Engineer: The target is a CZB domain-containing protein from Gammaproteobacteria.

Target sequence: MDHAVWKNTIYRLIDQQHFHEPVSDHAQCRLGKWYFEGQGAELFAHKPGFRELDGPHKRVHESGKAALHAREQGDMKSMVEQLKTMENASMQVVHCIDRLLESA

Starting minibinder: NMTFTELLARQARLEREAREKAEKEYQEMKKKLADGDYYVVPLFLEDENGNFYYKFLIIKEDAQ

Predicted structure:
């Protein structure tokens, strides 16, 4: 939910041309809080995939914000490149989550 | 009661399944789009009853 909702917010803001509505950094969203401060850090820090999650999760947030910036500047080519980066990073997040939860 | 960890697993599965489902439609749309390069993205949406669905967003790379 929150990971997919964050991405959908990026697409909504691009479509509505609302470029200044704040979006969370990767550490401040629910997944980030779970990872750094919550049950992720407590129960899953030793699992395969856990440490590997942070990079792509950060990249989702960074590329999403960069896509908004590119759209604001009218740079549609850069916007699409950043969105492709965001979606690739999102799938890396999904794969990491699958690995760390597969055997509990 | 579903923990956030369990919700996270469900959301990851739903995203993977939506992308697998959308891959064929994406390739079909790519063939049908006449000029320019297009980028097609599934959006995850939630209806008023809490059901998840997706629809495609089509972005033309060279559009002004």
């Amino acid at each position: 939910m929150d990971h997919a909702v964050w991405k959908n917010t990026i697409y909504r803001l691009i479509d509505q041309q609302h470029f200044h509505e704040p979006v969370s950094d990767h550490a401040q969203c629910r997944l980030g809080k779970w990872y750094f401060e919550g049950q992720g850090a407590e129960l899953f820090a030793h699992k395969p995939g856990f440490r590997e999650l942070d990079g792509p999760h950060k990249r989702v947030h960074e590329s999403g914000k960069a896509a908004l910036h590119a759209r604001e500047q009218g740079d549609m080519k850069s916007m699409v490149e950043q969105l492709k980066t965001m979606e690739n990073a999102s799938m890396q997040v999904v794969h990491c989550i699958d690995r760390l939860l597969e055997s509990a | 009661n579903m923990t956030f960890t369990e919700l996270l697993a469900r959301q990851a599965r739903l995203e993977r399944e939506a992308r697998e489902k959308a891959e064929k439609e994406y390739q079909e749309m790519k063939k049908k789009l006449a000029d320019g390069d297009y980028y097609v993205v599934p959006l995850f949406l939630e209806d008023e009853n809490g059901n998840f669905y997706y629809k495609f967003l089509i972005i033309k790379e060279d559009a002004q």

Analyst: Every structure and outcome here is a model's prediction, untested by experiment.

Engineer: The starting binder has no reliable pose to take contacts from. Would asparagine in place of Phe4 and glycine in place of Leu8, in its first helix, plus phenylalanine in place of Leu45, in its first strand, change binding?

Analyst: Yes, predicted binding is weaker. The pose stays uncertain, and no single edit can be blamed.

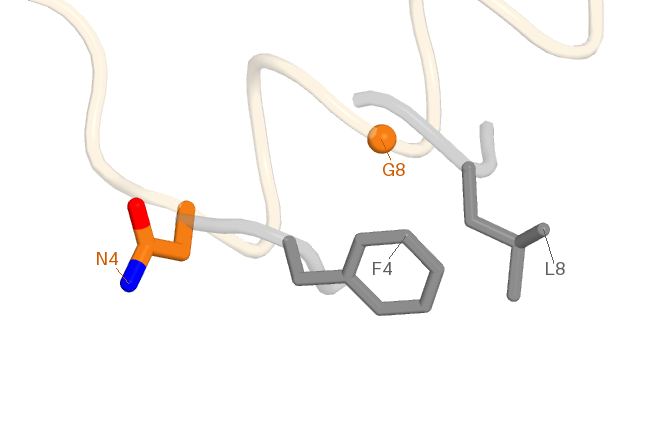
Asn4 and Gly8, with the old binder overlaid on the new pose: old side chains are gray, new ones orange, and target residues, blue elsewhere, are too distant to draw. Dashes in these pictures mark polar contacts in a single prediction; the text goes by what most predictions agree on, which may be fewer bonds.

Engineer: Would isoleucine in place of Val40, in the first strand, disrupt binding?

Analyst: No, predicted binding looks undisturbed, with the pose still unresolved. The starting design remains the incumbent.

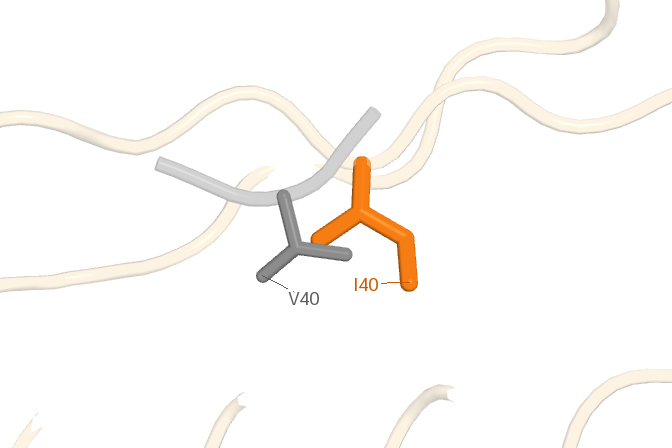
Isoleucine in place of Val40, with the old binder overlaid on the new pose and no target residue nearby.

Engineer: Would proline in place of Phe44, on that strand, tighten or loosen the grip?

Analyst: Loosen it, the predictions say. No dependable pose shows why, but proline lacks a backbone NH and generally suits strands poorly.

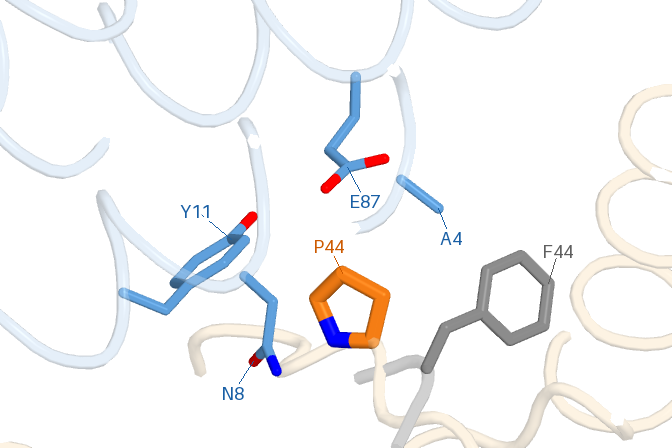
Proline in place of binder Phe44, with target Ala4, Asn8, Tyr11 and Glu87.

Engineer: With tryptophan in place of Glu15, in the first helix, how would the binder fare?

Analyst: Likely on par with the incumbent, and still without a settled placement.

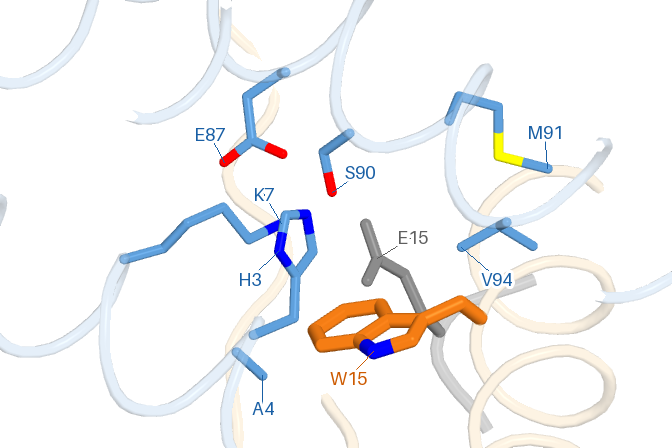
Tryptophan in place of Glu15, with target Lys7, Glu87, Ser90 and Val94.

Engineer: Would glutamine in place of Leu7, also in that helix, make a difference?

Analyst: Yes, predicted binding is stronger, a definite pose emerges, and this variant becomes the incumbent. Gln7 has no consistent target contact, so the benefit may be indirect, perhaps from making an exposed spot polar.

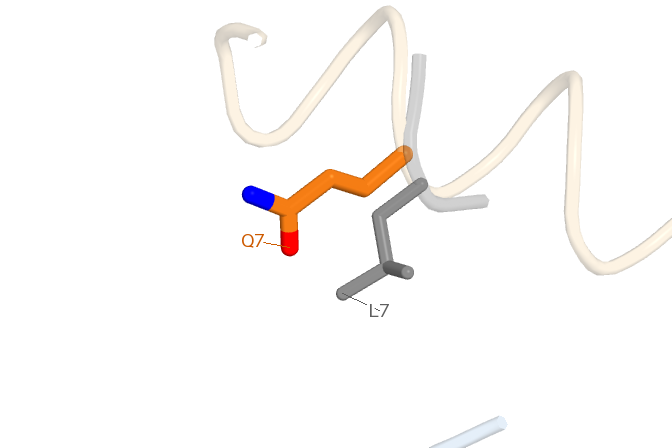
Glutamine in place of Leu7, with no target residue close enough to draw.

Engineer: Helix residue Thr5 hydrogen-bonds to target Trp34 and Gln39 and rests against target Phe44 and Leu101. Would glutamate in place of Thr5 disrupt binding?

Analyst: No, it is predicted to be about the same, so threonine stays. The pose shifts, and Glu5 keeps those partners except Gln39, adding packing on Trp34. Gains and losses appear to cancel.

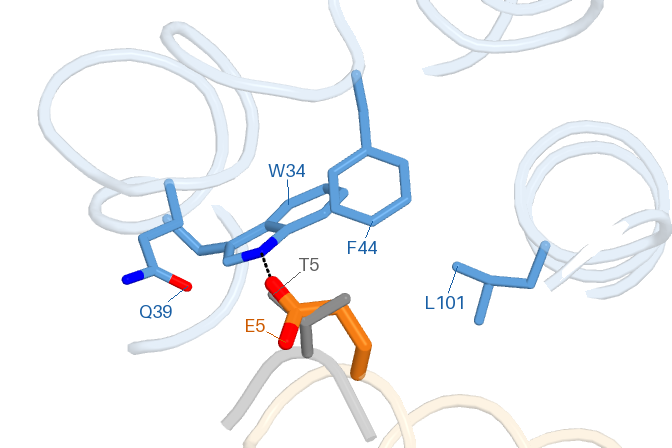
Glutamate in place of Thr5, with target Trp34, Gln39, Phe44 and Leu101.

Engineer: Ala12, along the helix, touches target Ile97. Would valine in place of Ala12 strengthen or weaken the hold?

Analyst: Weaken it, in the model. Val12 also reaches target Val94, but binder Thr5 and Ala9 lose target Leu101. The branched side chain may be too bulky for the helix to sit snugly.

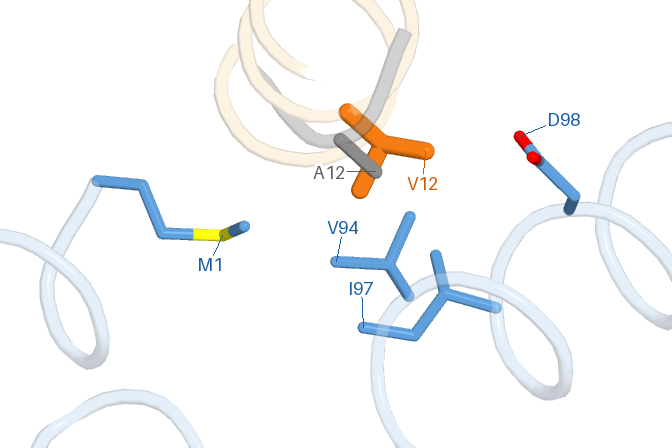
Valine in place of Ala12, with target Val94, Ile97 and Asp98.

Engineer: Neighboring Gln11 lies against target Met1. How would alanine in place of Gln11 fare?

Analyst: Likely better, and it joins Gln7 in the incumbent. Ala11 still touches Met1, while binder Ala12 gains target Val94 and binder Glu15 hydrogen-bonds to target Ser90, though some other contacts go. A small, helix-favoring residue may let the helix settle better.

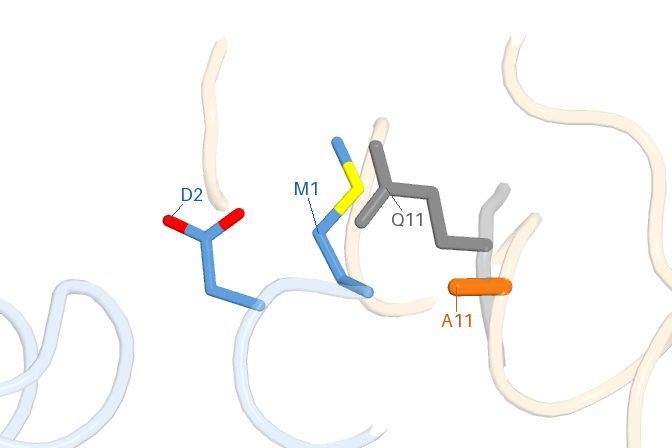
Alanine in place of Gln11, with target Met1 and Asp2.

Engineer: Leu8 nestles against target Leu31, Trp34 and Ile97. Would aspartate in place of Leu8 alter binding?

Analyst: Yes, predicted binding is far weaker, and the pose becomes unreliable. That hydrophobic patch probably cannot compensate for stripping water from a charge.

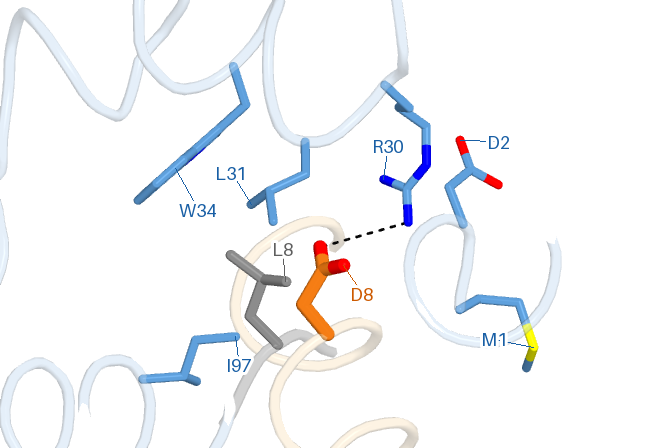
Aspartate in place of Leu8, with target Leu31, Trp34 and Ile97.

Engineer: Glu15 forms a salt bridge with target Lys7, hydrogen-bonds to target Ser90, touches target Val94 and sits near the like-charged target Glu87. Would tyrosine in place of Glu15 disrupt binding?

Analyst: Yes, the predictions show a loss. Tyr15 hydrogen-bonds to Glu87 and packs against target Ser90, Met91 and Val94, but its Lys7 bridge goes, as does binder Arg19's bridge to Glu87. Those charge pairs probably matter in this pose; the neutral result with tryptophan came before any pose was settled.

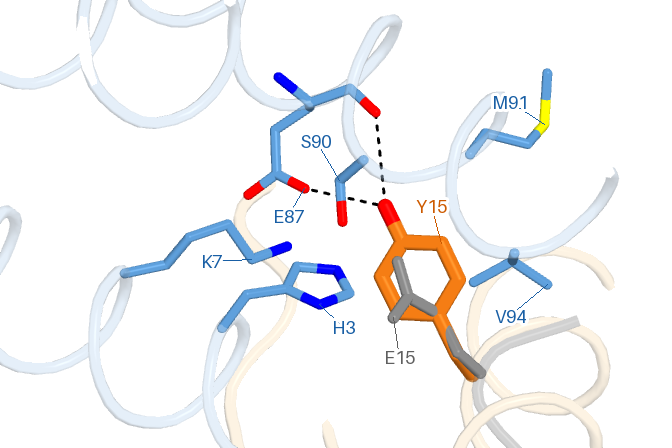
Tyrosine in place of Glu15, with target Lys7, Glu87, Ser90, Met91 and Val94.

Engineer: Arg19, a turn further on, bridges to target Glu87 and hydrogen-bonds to its backbone, lying against target Met91 and near target Lys7. Would lysine in place of Arg19 tighten or loosen the grip?

Analyst: Loosen it greatly, by prediction. Lys19 keeps the bridge and Met91 but loses the backbone bond, and binder Val41 leaves target Val80 and Lys84. Arginine's broad head may position the binder in a way charge alone cannot.

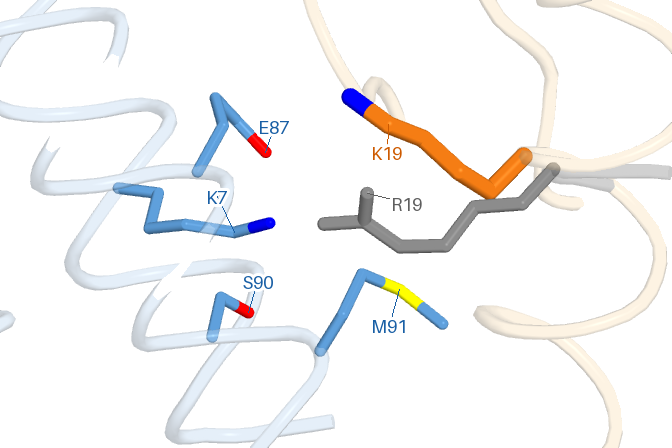
Lysine in place of Arg19, with target Lys7, Glu87, Ser90 and Met91.

Engineer: In the binder, loop residue Thr3 has no regular partner, helix residue Arg16 bridges to target Asp98, and Phe44 makes backbone hydrogen bonds with target Lys7 and Glu87. How would asparagine in place of all three fare?

Analyst: Likely far worse. Asn3 grazes target Gln39, Asn16 trades the bridge for a hydrogen bond and contact with target Val94, and Asn44 only brushes target Lys7 and Asn8. The lost bridge and backbone bonds are both plausible causes.

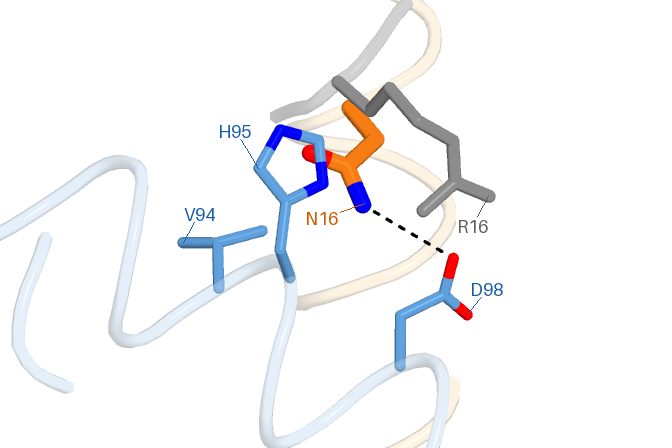
Asparagine in place of Arg16, with target Val94, His95 and Asp98.

Engineer: Would glutamate in place of Leu8, against target Leu31, Trp34 and Ile97, change binding?

Analyst: Yes, computed binding drops steeply and no dependable pose remains. Being longer than aspartate does not help, which suggests the charge is the trouble.

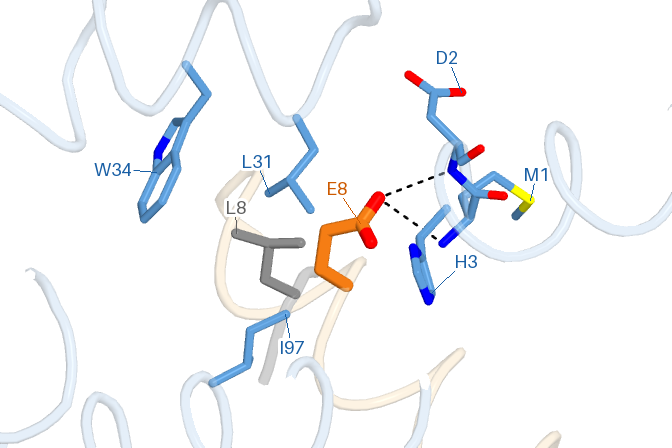
Glutamate in place of Leu8, with target Leu31, Trp34 and Ile97.

Engineer: Phe52, on the second strand, touches target Ala4. Would methionine in place of Phe52 impair binding?

Analyst: No, it enhances predicted binding and is carried forward. Met52 keeps Ala4, while binder Glu46 now packs there too and binder Phe44 packs on target Glu87. A flexible side chain may let the strands lie closer.

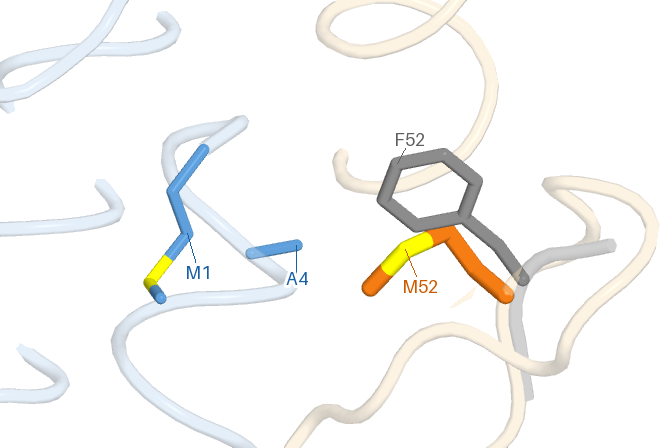
Methionine in place of Phe52, with target Met1 and Ala4.

Engineer: Besides touching Ala4, first-strand Glu46 has a backbone hydrogen bond to target Asn8. Would alanine in place of Glu46 firm up or relax the hold?

Analyst: Neither, likely, so the incumbent stands. Ala46 loses Ala4 but keeps the backbone bond, suggesting the acidic side chain adds little.

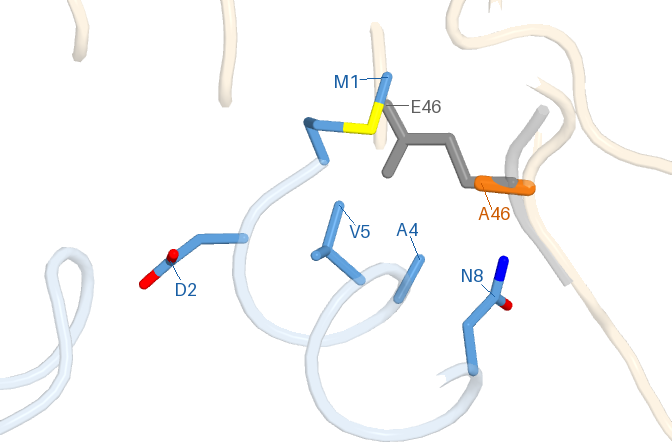
Alanine in place of Glu46, with target Ala4, Val5 and Asn8.

Engineer: Leu43, on the same strand, leans on target Tyr11. How would asparagine in place of Leu43 do?

Analyst: Likely far worse, with no trustworthy pose. A short polar side chain probably cannot replace leucine's hydrophobic contact with the ring.

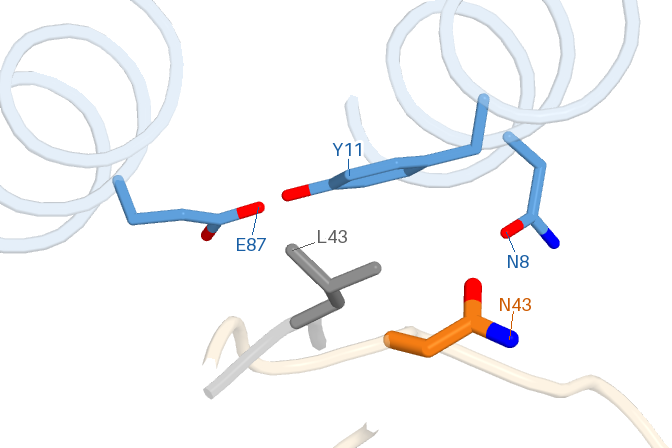
Asparagine in place of Leu43, with target Asn8, Tyr11 and Glu87.

Engineer: Binder loop residue Asp35 has no lasting target contact, binder Phe44 holds target Lys7 and Glu87, and Glu46 holds target Ala4 and Asn8. Would glutamate in place of Asp35, isoleucine in place of Phe44 and alanine in place of Glu46 together change binding?

Analyst: Yes, predicted binding is much weaker. Glu35 stays clear of the target and the strand's backbone bonds survive, though Ile44 no longer packs on Glu87 and binder Arg19 loses its bond to that residue's backbone. These modest changes do not explain so large a drop.

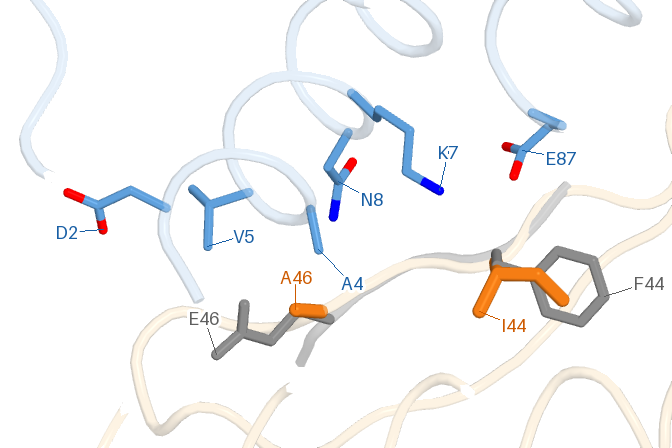
Isoleucine in place of binder Phe44 and alanine in place of Glu46, with target Ala4, Lys7, Asn8 and Glu87.

Engineer: Take the same two strand edits with glutamate in place of Thr5, which touches target Trp34, Gln39, Phe44 and Leu101. Would that disrupt binding?

Analyst: No, predicted binding improves, and all three are kept. Glu5 gives up Gln39 but packs on Trp34, Ile44 keeps its backbone bonds and Glu87 packing, and Ala46 bonds backbone to backbone with target Ala4 and touches target Val5. Binder Leu43 gains target Leu83 and Glu87. Glu5 and Ala46 were each neutral alone and Ile44 is never isolated, so the credit belongs to the combination.

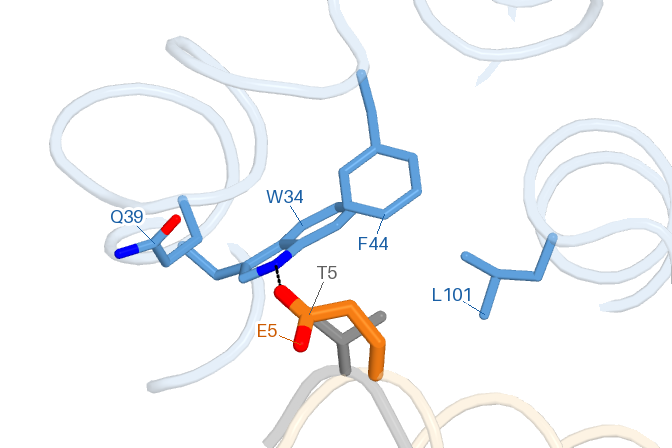
Glutamate in place of Thr5, with target Trp34, Gln39, Phe44 and Leu101.

Engineer: Which design is best overall?

Analyst: That one, carrying Glu5, Gln7, Ala11, Ile44, Ala46 and Met52. It has a confidently modelled interface and is predicted to bind far better than the start.

Final sequence: NMTFEEQLARAARLEREAREKAEKEYQEMKKKLADGDYYVVPLILADENGNMYYKFLIIKEDAQ

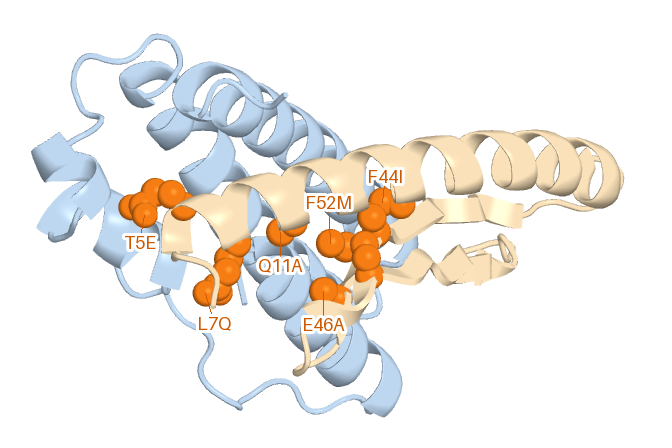
The final complex, target pale blue and binder pale orange, with side chains that differ from the start as orange spheres.

Engineer: What does this target want from a binder?

Analyst: The predictions favor two hydrophobic anchors: binder Leu8, flanked by Phe4, against target Leu31, Trp34 and Ile97, and binder Leu43 against target Tyr11 and Leu83. Along the binder helix they favor alanine at 11 and 12, polar glutamine at 7, and charge pairs from Glu15 to target Lys7, Arg19 to target Glu87 and, less certainly, Arg16 to target Asp98. The first strand supplies backbone hydrogen bonds at 44 and 46, with flexible Met52 nearby on target Ala4.

They disfavor acids at binder position 8, valine at 12, tyrosine at 15, lysine at 19, asparagine at 43 and proline at 44. Combinations need judging as a whole, since the same strand edits appear in both a large predicted loss and the best design.